Side-chain replacements in a nanobody against HisH

The target was the imidazole glycerol phosphate synthase subunit HisH from Bacteroidota, possibly a single domain of it: MNEISNSSGSQSSDSGQRTSDSQKIVIIKYNAGNIRSVKNALLRLGYDAEITADPDVIRKADKVIFPGVGEASTTMAYLRKSGLDKLITSLKQPVIGICLGMQLMCSFSEEGNVDCLNIFEEKVRKFQMPEPNAENIKIPHMGWNTITNVQSPLFDASLEGEYVYFVHSFYVAMGDHTAATTNYIHPYSSALQKDNFYATQFHPEKSGSVGERILTNFLKL

The starting nanobody, numbered sequentially along its chain, was: QVQLVETGGGLVQAGGSLRLSCAASGNDFIINLMGWFRQAPGKQRELVAAILIDGITDYADSVKGRFTISRDNTKGSVYLQMNSLKPEDTAVYYCAADEDGVDLDEYEYWGRGTQVTVSS

Modelled complex:
């Protein structure tokens, strides 16, 4: 890891600290939404990330963020056509997937019944209504909910049980790479980690100070 | 800068149908959230229907079963099919959009609106 120390969010407005903290952060540009919102969240933390699809820039970055909202099957088709599928899976530096990005890093998604990047062997499934009389439960899962059983450098112990923001109709099943658990209809993986790959189902860029701490923990890796 | 242009408004008899269209242009990224709002004279503007890029929809209770929102992601367009129209559906209808929207309450861009008038 290249930094001397100082990817602290509390120093985000200090231009001198930005110069001394010359970490290169890339947000992958592809056929999905939410990219600008993630860049703005990083700017508030003092990090000026580059939005790009250029393979050479992505490979050379110190940190890579794979955000997104969208539909899995059409997005996977785009990633395969552009070669981003092979680029992302080849990365050795820390990579974080957010929402759709997390799900695309899995092995399979029921959203369009598509094979995904297969970084995580966990699978993406559609929420099912649990019972006909469960009328207070809505799909999509939209709103604030907790993360529990946190297991990753993304999460210090004080993040156990904290609230983060969710919006999704498909969930990642529990598995060996589960790094956080959320309960909506049933337990599911709200975060994953395997080697240099990290992922969250929730939107840290929309999760207030809790989300900012999670992003900061990623950027300090 | 995103620009939204509505078409398809007009005068229709109660029980009739209209199809509203909204075209987005000038966006740097794919627009995640698109929606239709309406404002009748003397009333607050209200959400009619919203649609996310992945096809998730939400509808006001007053239009469920009668109105259908859809989108064409290739054209960057959103549509509102309005069936079984009632005089209380009379309003100016506004297209709205948010490039990054993950919350159905936040819309950054708005069209100029199109008048829908339903005669009894």

All structures and effects on binding described here are a model's predictions, not measurements.

The first step changed the binder's valine 102 to leucine, in CDR3. The valine had no contacts to assign, since the starting design could not be placed reliably on the target. The replacement was a predicted gain and was kept. Leu102 lay against the target's Val167, His203 and Lys206 and made a backbone hydrogen bond to Tyr165. Its extra reach probably let it anchor the loop there.

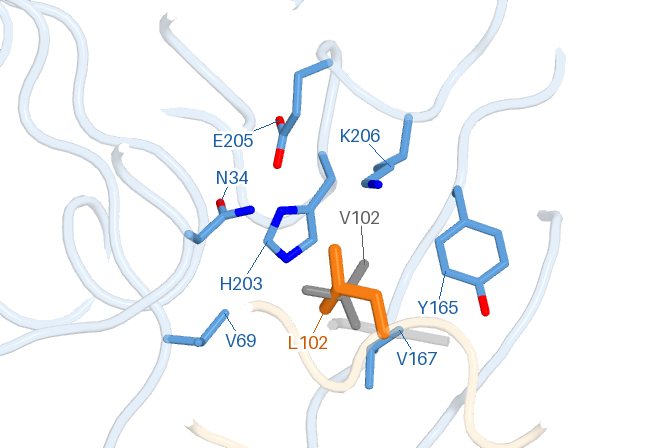
Valine 102 to leucine near the target's Tyr165, Val167, His203 and Lys206, with the old side chain gray, the new one orange and target residues blue. Each close-up shows one of several predicted models, with close polar atoms joined by dashes; only those that persist from model to model count as bonds in the text.

The second step combined aspartate 100 to tyrosine with leucine 104 to phenylalanine, both in CDR3. Asp100 had touched the target's Asn34, hydrogen-bonded to Ser37 and formed a salt bridge with Lys206, while Leu104 rested on the target's Met142. The pair scored far below the best design so far and was dropped. No dependable pose remained. Removing a negative charge from a positive patch is a plausible cause, though the two replacements were not separated.

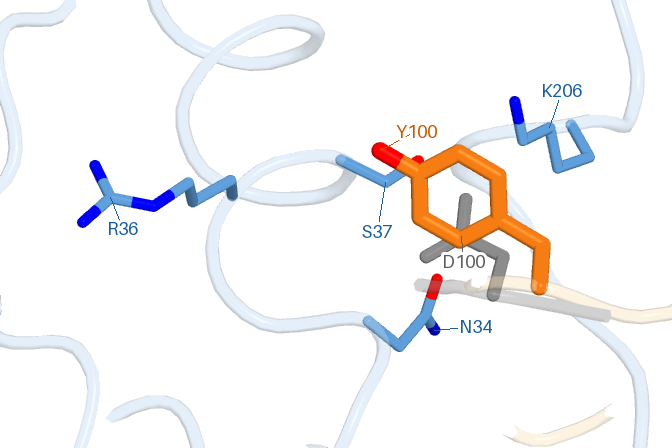
Aspartate 100 to tyrosine, with the target's Asn34, Arg36, Ser37 and Lys206.

Next came glutamate 99 to tyrosine in CDR3, where the glutamate had only grazed the target's Gly33, Asn34, Arg36 and Val69. This was a predicted loss and was set aside. Tyr99 did lie against Arg36, but the binder's Asp100 lost its hydrogen bond to Ser37, and contacts shifted in CDR1 and CDR2. That rearrangement may have cost more than the ring supplied.

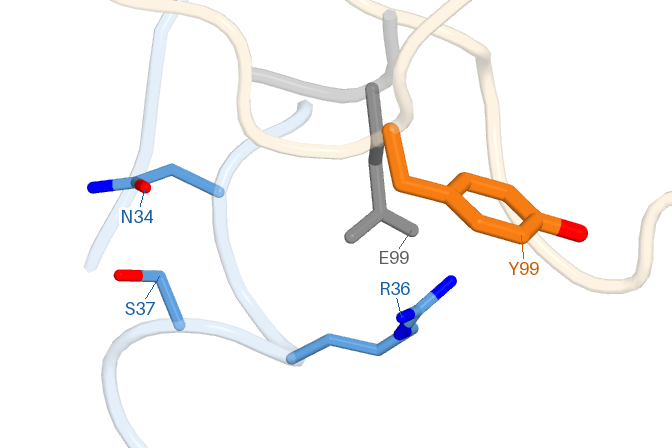
Glutamate 99 to tyrosine beside the target's Asn34, Arg36 and Ser37.

The fourth step took isoleucine 53 to valine in CDR2, shortening a side chain that sat on the target's Gly70. It scored below the best design so far and was not kept. Val53 still reached Gly70, but the binder's neighboring Asp54 lost touch with the target's Glu71. In this setting the smaller residue seemed to bring nothing in return.

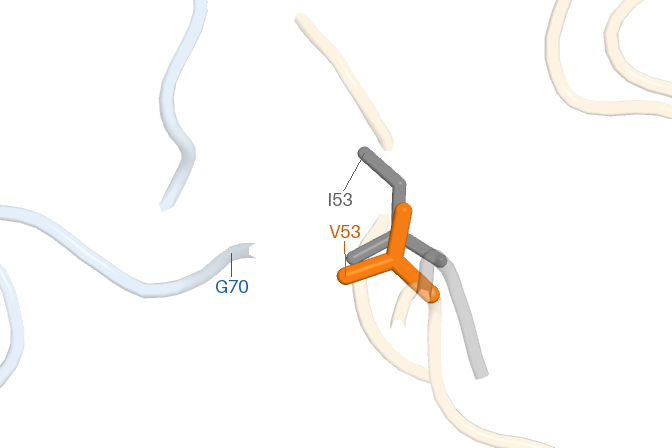
Isoleucine 53 to valine next to the target's Gly70.

Glutamate 99 to isoleucine was then paired with leucine 102 to threonine. Glu99 had made only glancing contacts, and Leu102 had sat against the target's Val167, His203 and Lys206. A large predicted loss followed, and both were discarded. The binder could no longer be placed with confidence. Threonine is shorter and more polar than leucine and may have filled that site poorly, but Ile99 could also have contributed.

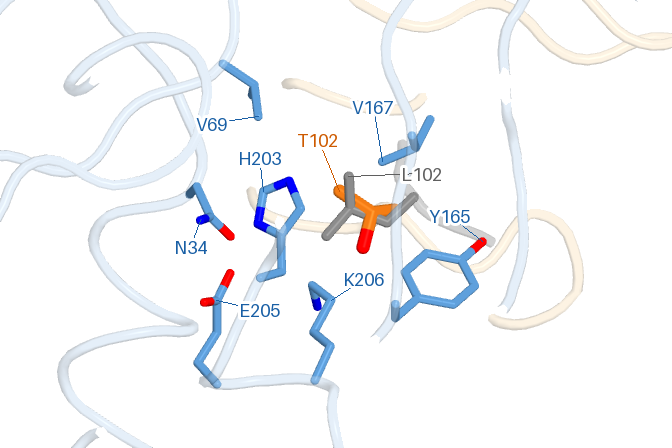
Leucine 102 to threonine among target residues including Tyr165, Val167, His203 and Lys206.

The sixth step applied isoleucine 53 to valine and glutamate 99 to tyrosine together, at the positions that had touched the target's Gly70 and brushed its Gly33, Asn34, Arg36 and Val69. Although each had been a loss alone, the combination scored above the best design so far and replaced it. Val53 moved onto the target's Gly33 and Val69, and Tyr99 lay along Arg36. In the binder's CDR1, Ile30 gained contact with Gly33, and Asn32 formed hydrogen bonds to the target's Asn34, including its backbone. A few contacts elsewhere disappeared. The smaller valine perhaps let the loops settle around the tyrosine in a way that isoleucine had not allowed.

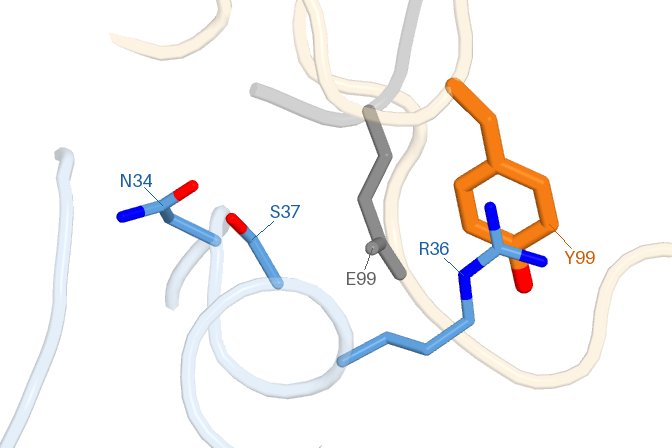
Glutamate 99 to tyrosine, drawn with the target's Asn34, Arg36 and Ser37.

The seventh step joined leucine 52 to isoleucine, in CDR2, with leucine 102 to phenylalanine. Leu52 had been at the fringe of the target's Met142 and Val167, and Leu102 still held its site by Val167, His203 and Lys206. The result was a large predicted loss, and neither was retained. The model found no reliable pose. A rigid ring may have fitted position 102 badly, though this step could not apportion the blame.

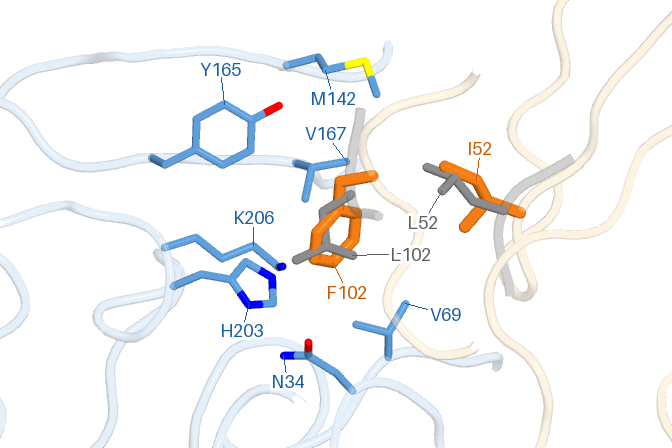
Leucine 102 to phenylalanine and leucine 52 to isoleucine, with target residues including Met142, Val167, His203 and Lys206.

Tyrosine 99 to glycine and aspartate 100 to isoleucine followed as a pair. Tyr99 had leaned on the target's Arg36. Asp100 by now formed a salt bridge with that arginine, touched Ser37 and made a backbone hydrogen bond to Lys206. The variant scored far below the best design so far and was abandoned. It adopted a different pose, in which Gly99 had no consistent contact and Ile100 took up the site Leu102 had used, against the target's Val167, His203 and Lys206. That site apparently attracted aliphatic side chains, but filling it this way did not seem to make up for losing both partners of Arg36.

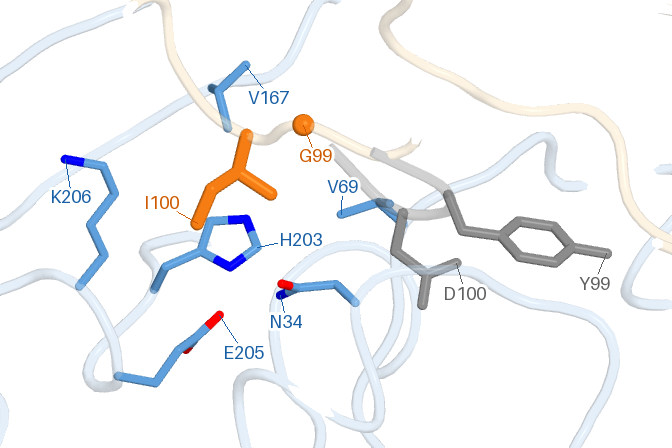
Aspartate 100 to isoleucine and tyrosine 99 to glycine, with the old binder laid onto the new pose near the target's Asn34, Val167, His203 and Lys206.

The ninth step changed aspartate 54 to glycine in CDR2, removing a side chain that had rested on the target's Val69 and Gly70. This brought a predicted gain and was carried forward. Gly54 hardly met either residue, so added contact did not explain it. Glycine may have eased the turn of the loop, or spared a charge from sitting on a largely nonpolar surface.

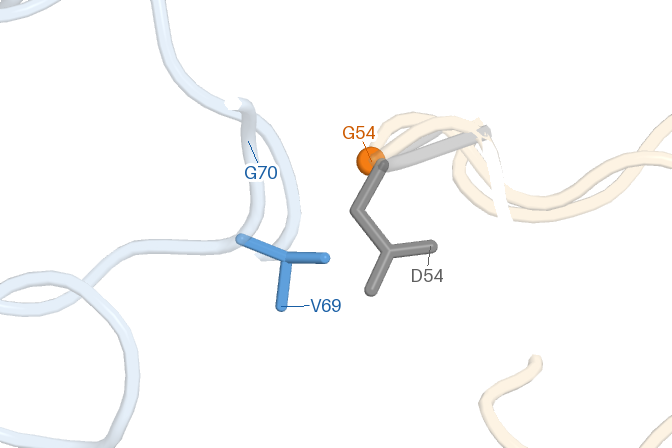
Aspartate 54 to glycine beside the target's Val69 and Gly70.

Leucine 104 to arginine came next, at the binder's contact with the target's Met142. It produced a large predicted loss and was rejected. No trustworthy pose survived, presumably because a charged side chain was a poor partner for the nonpolar methionine.

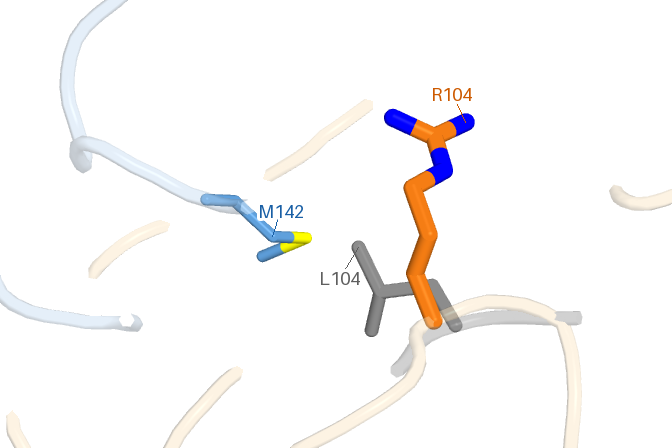
Leucine 104 to arginine at the target's Met142.

The eleventh step changed asparagine 32 to isoleucine in CDR1. Asn32 had lain against the target's Asn34 and made hydrogen bonds to it. The variant fell far below the best design so far and was not kept. Its placement on the target became uncertain. Isoleucine's side chain cannot form hydrogen bonds, which suggests that this polar pairing helped fix the pose.

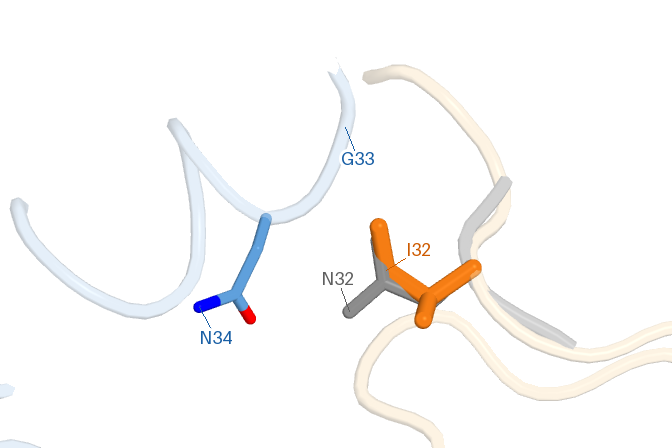
Asparagine 32 to isoleucine by the target's Gly33 and Asn34, with the variant laid onto the earlier design's pose.

Leucine 102 to isoleucine was then tried with leucine 104 to phenylalanine, at the contacts with the target's Val167, His203 and Lys206 and with its Met142, respectively. Together they gave a large predicted loss and were dropped. Phe104 stayed on Met142, and Ile102 kept much the same neighbors but lacked the backbone hydrogen bond to Tyr165. The binder's Val53 also came away from the target's Gly33. Branching next to the backbone at position 102 may have displaced the loop, although that replacement was not tested alone.

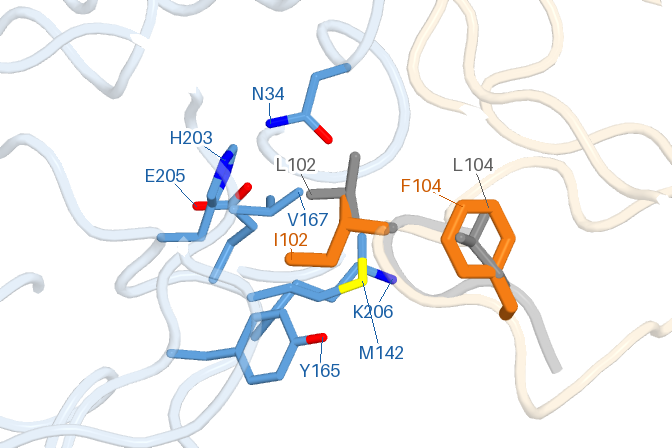
Leucine 102 to isoleucine and leucine 104 to phenylalanine, with target residues including Met142, Tyr165, Val167 and His203.

The thirteenth step took isoleucine 30 to threonine in CDR1, where Ile30 had covered the target's Ala32 and Gly33. This scored far below the best design so far and was discarded. Thr30 touched only Gly33. The smaller, polar side chain probably covered this nonpolar stretch of loop less well.

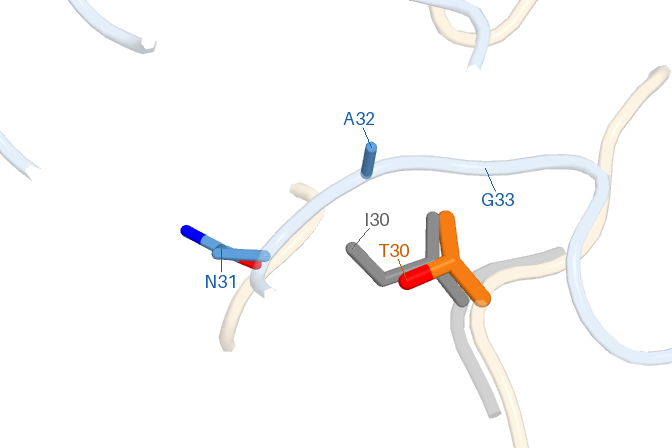
Isoleucine 30 to threonine beside the target's Asn31, Ala32 and Gly33.

Leucine 102 to phenylalanine was then made alone, again replacing the residue that sat against the target's Val167, His203 and Lys206. The predicted loss was large, and the leucine stayed. Phe102 kept those contacts, touched the target's Tyr165 and reached Asn34 and Val69 as well, but the backbone hydrogen bond to Tyr165 was gone. As with isoleucine, the side chain may have occupied the site while holding the backbone out of position.

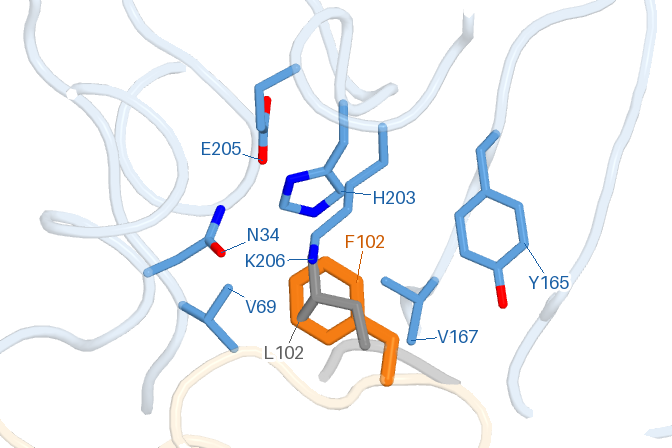
Leucine 102 to phenylalanine amid target residues including Asn34, Val69, Tyr165, Val167 and His203.

The fifteenth step paired phenylalanine 29 to tyrosine, in CDR1, with leucine 104 to phenylalanine. Phe29 had lain against the target's Arg36 and Ile51, and Leu104 against its Met142. The pair scored above the best design so far and was adopted. Both new residues kept the same partners, so the contacts did not explain the gain, and neither replacement could be credited alone. Phe104 was at least tolerated here, which pointed toward its companion replacements in the two earlier losses.

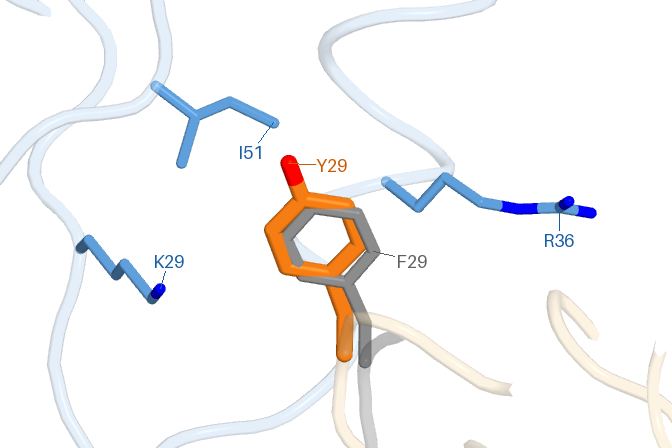
Phenylalanine 29 to tyrosine near the target's Lys29, Arg36 and Ile51.

That design was the best overall, carrying Tyr29, Val53, Gly54, Tyr99, Leu102 and Phe104. It scored far above the start and had a confidently predicted interface. Its sequence was: QVQLVETGGGLVQAGGSLRLSCAASGNDYIINLMGWFRQAPGKQRELVAAILVGGITDYADSVKGRFTISRDNTKGSVYLQMNSLKPEDTAVYYCAADYDGLDFDEYEYWGRGTQVTVSS

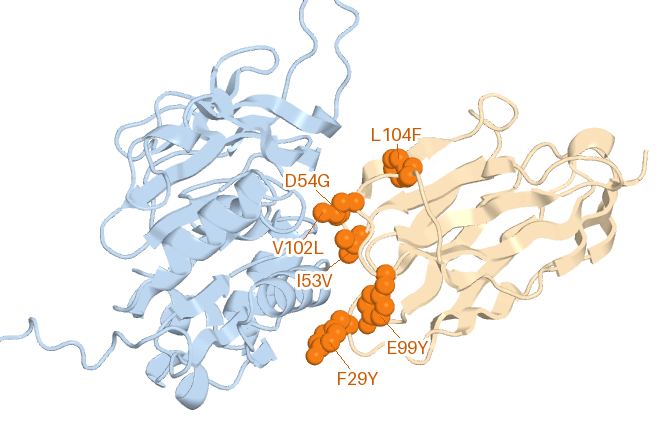
The whole final complex, with the target pale blue, the binder pale orange and the side chains that differ from the start as orange spheres.

For this target, the predictions favored leucine at binder position 102, set against the target's Asn34, Val167, His203 and Lys206 with a backbone hydrogen bond to Tyr165. Designs with valine, threonine, isoleucine or phenylalanine there all fared worse, though threonine and isoleucine were tried only in pairs. The target's helical Arg36 was best served by the binder's acidic Asp100 and aromatic rings at 29 and 99, with Tyr99 helping only alongside Val53. The target's loop from Ala32 to Asn34 favored nonpolar cover from the binder's Ile30 and Val53 and hydrogen bonds from Asn32. The target's Met142 accepted leucine or phenylalanine at 104, glycine was preferred to aspartate at 54, and the binder's Ile56 touched the target's Pro140 but was never varied. The predictions argued against a positive charge at 104, threonine at 30, giving up the polar groups at 32 or 100, and gaining contacts at 102 at the expense of its backbone hydrogen bond.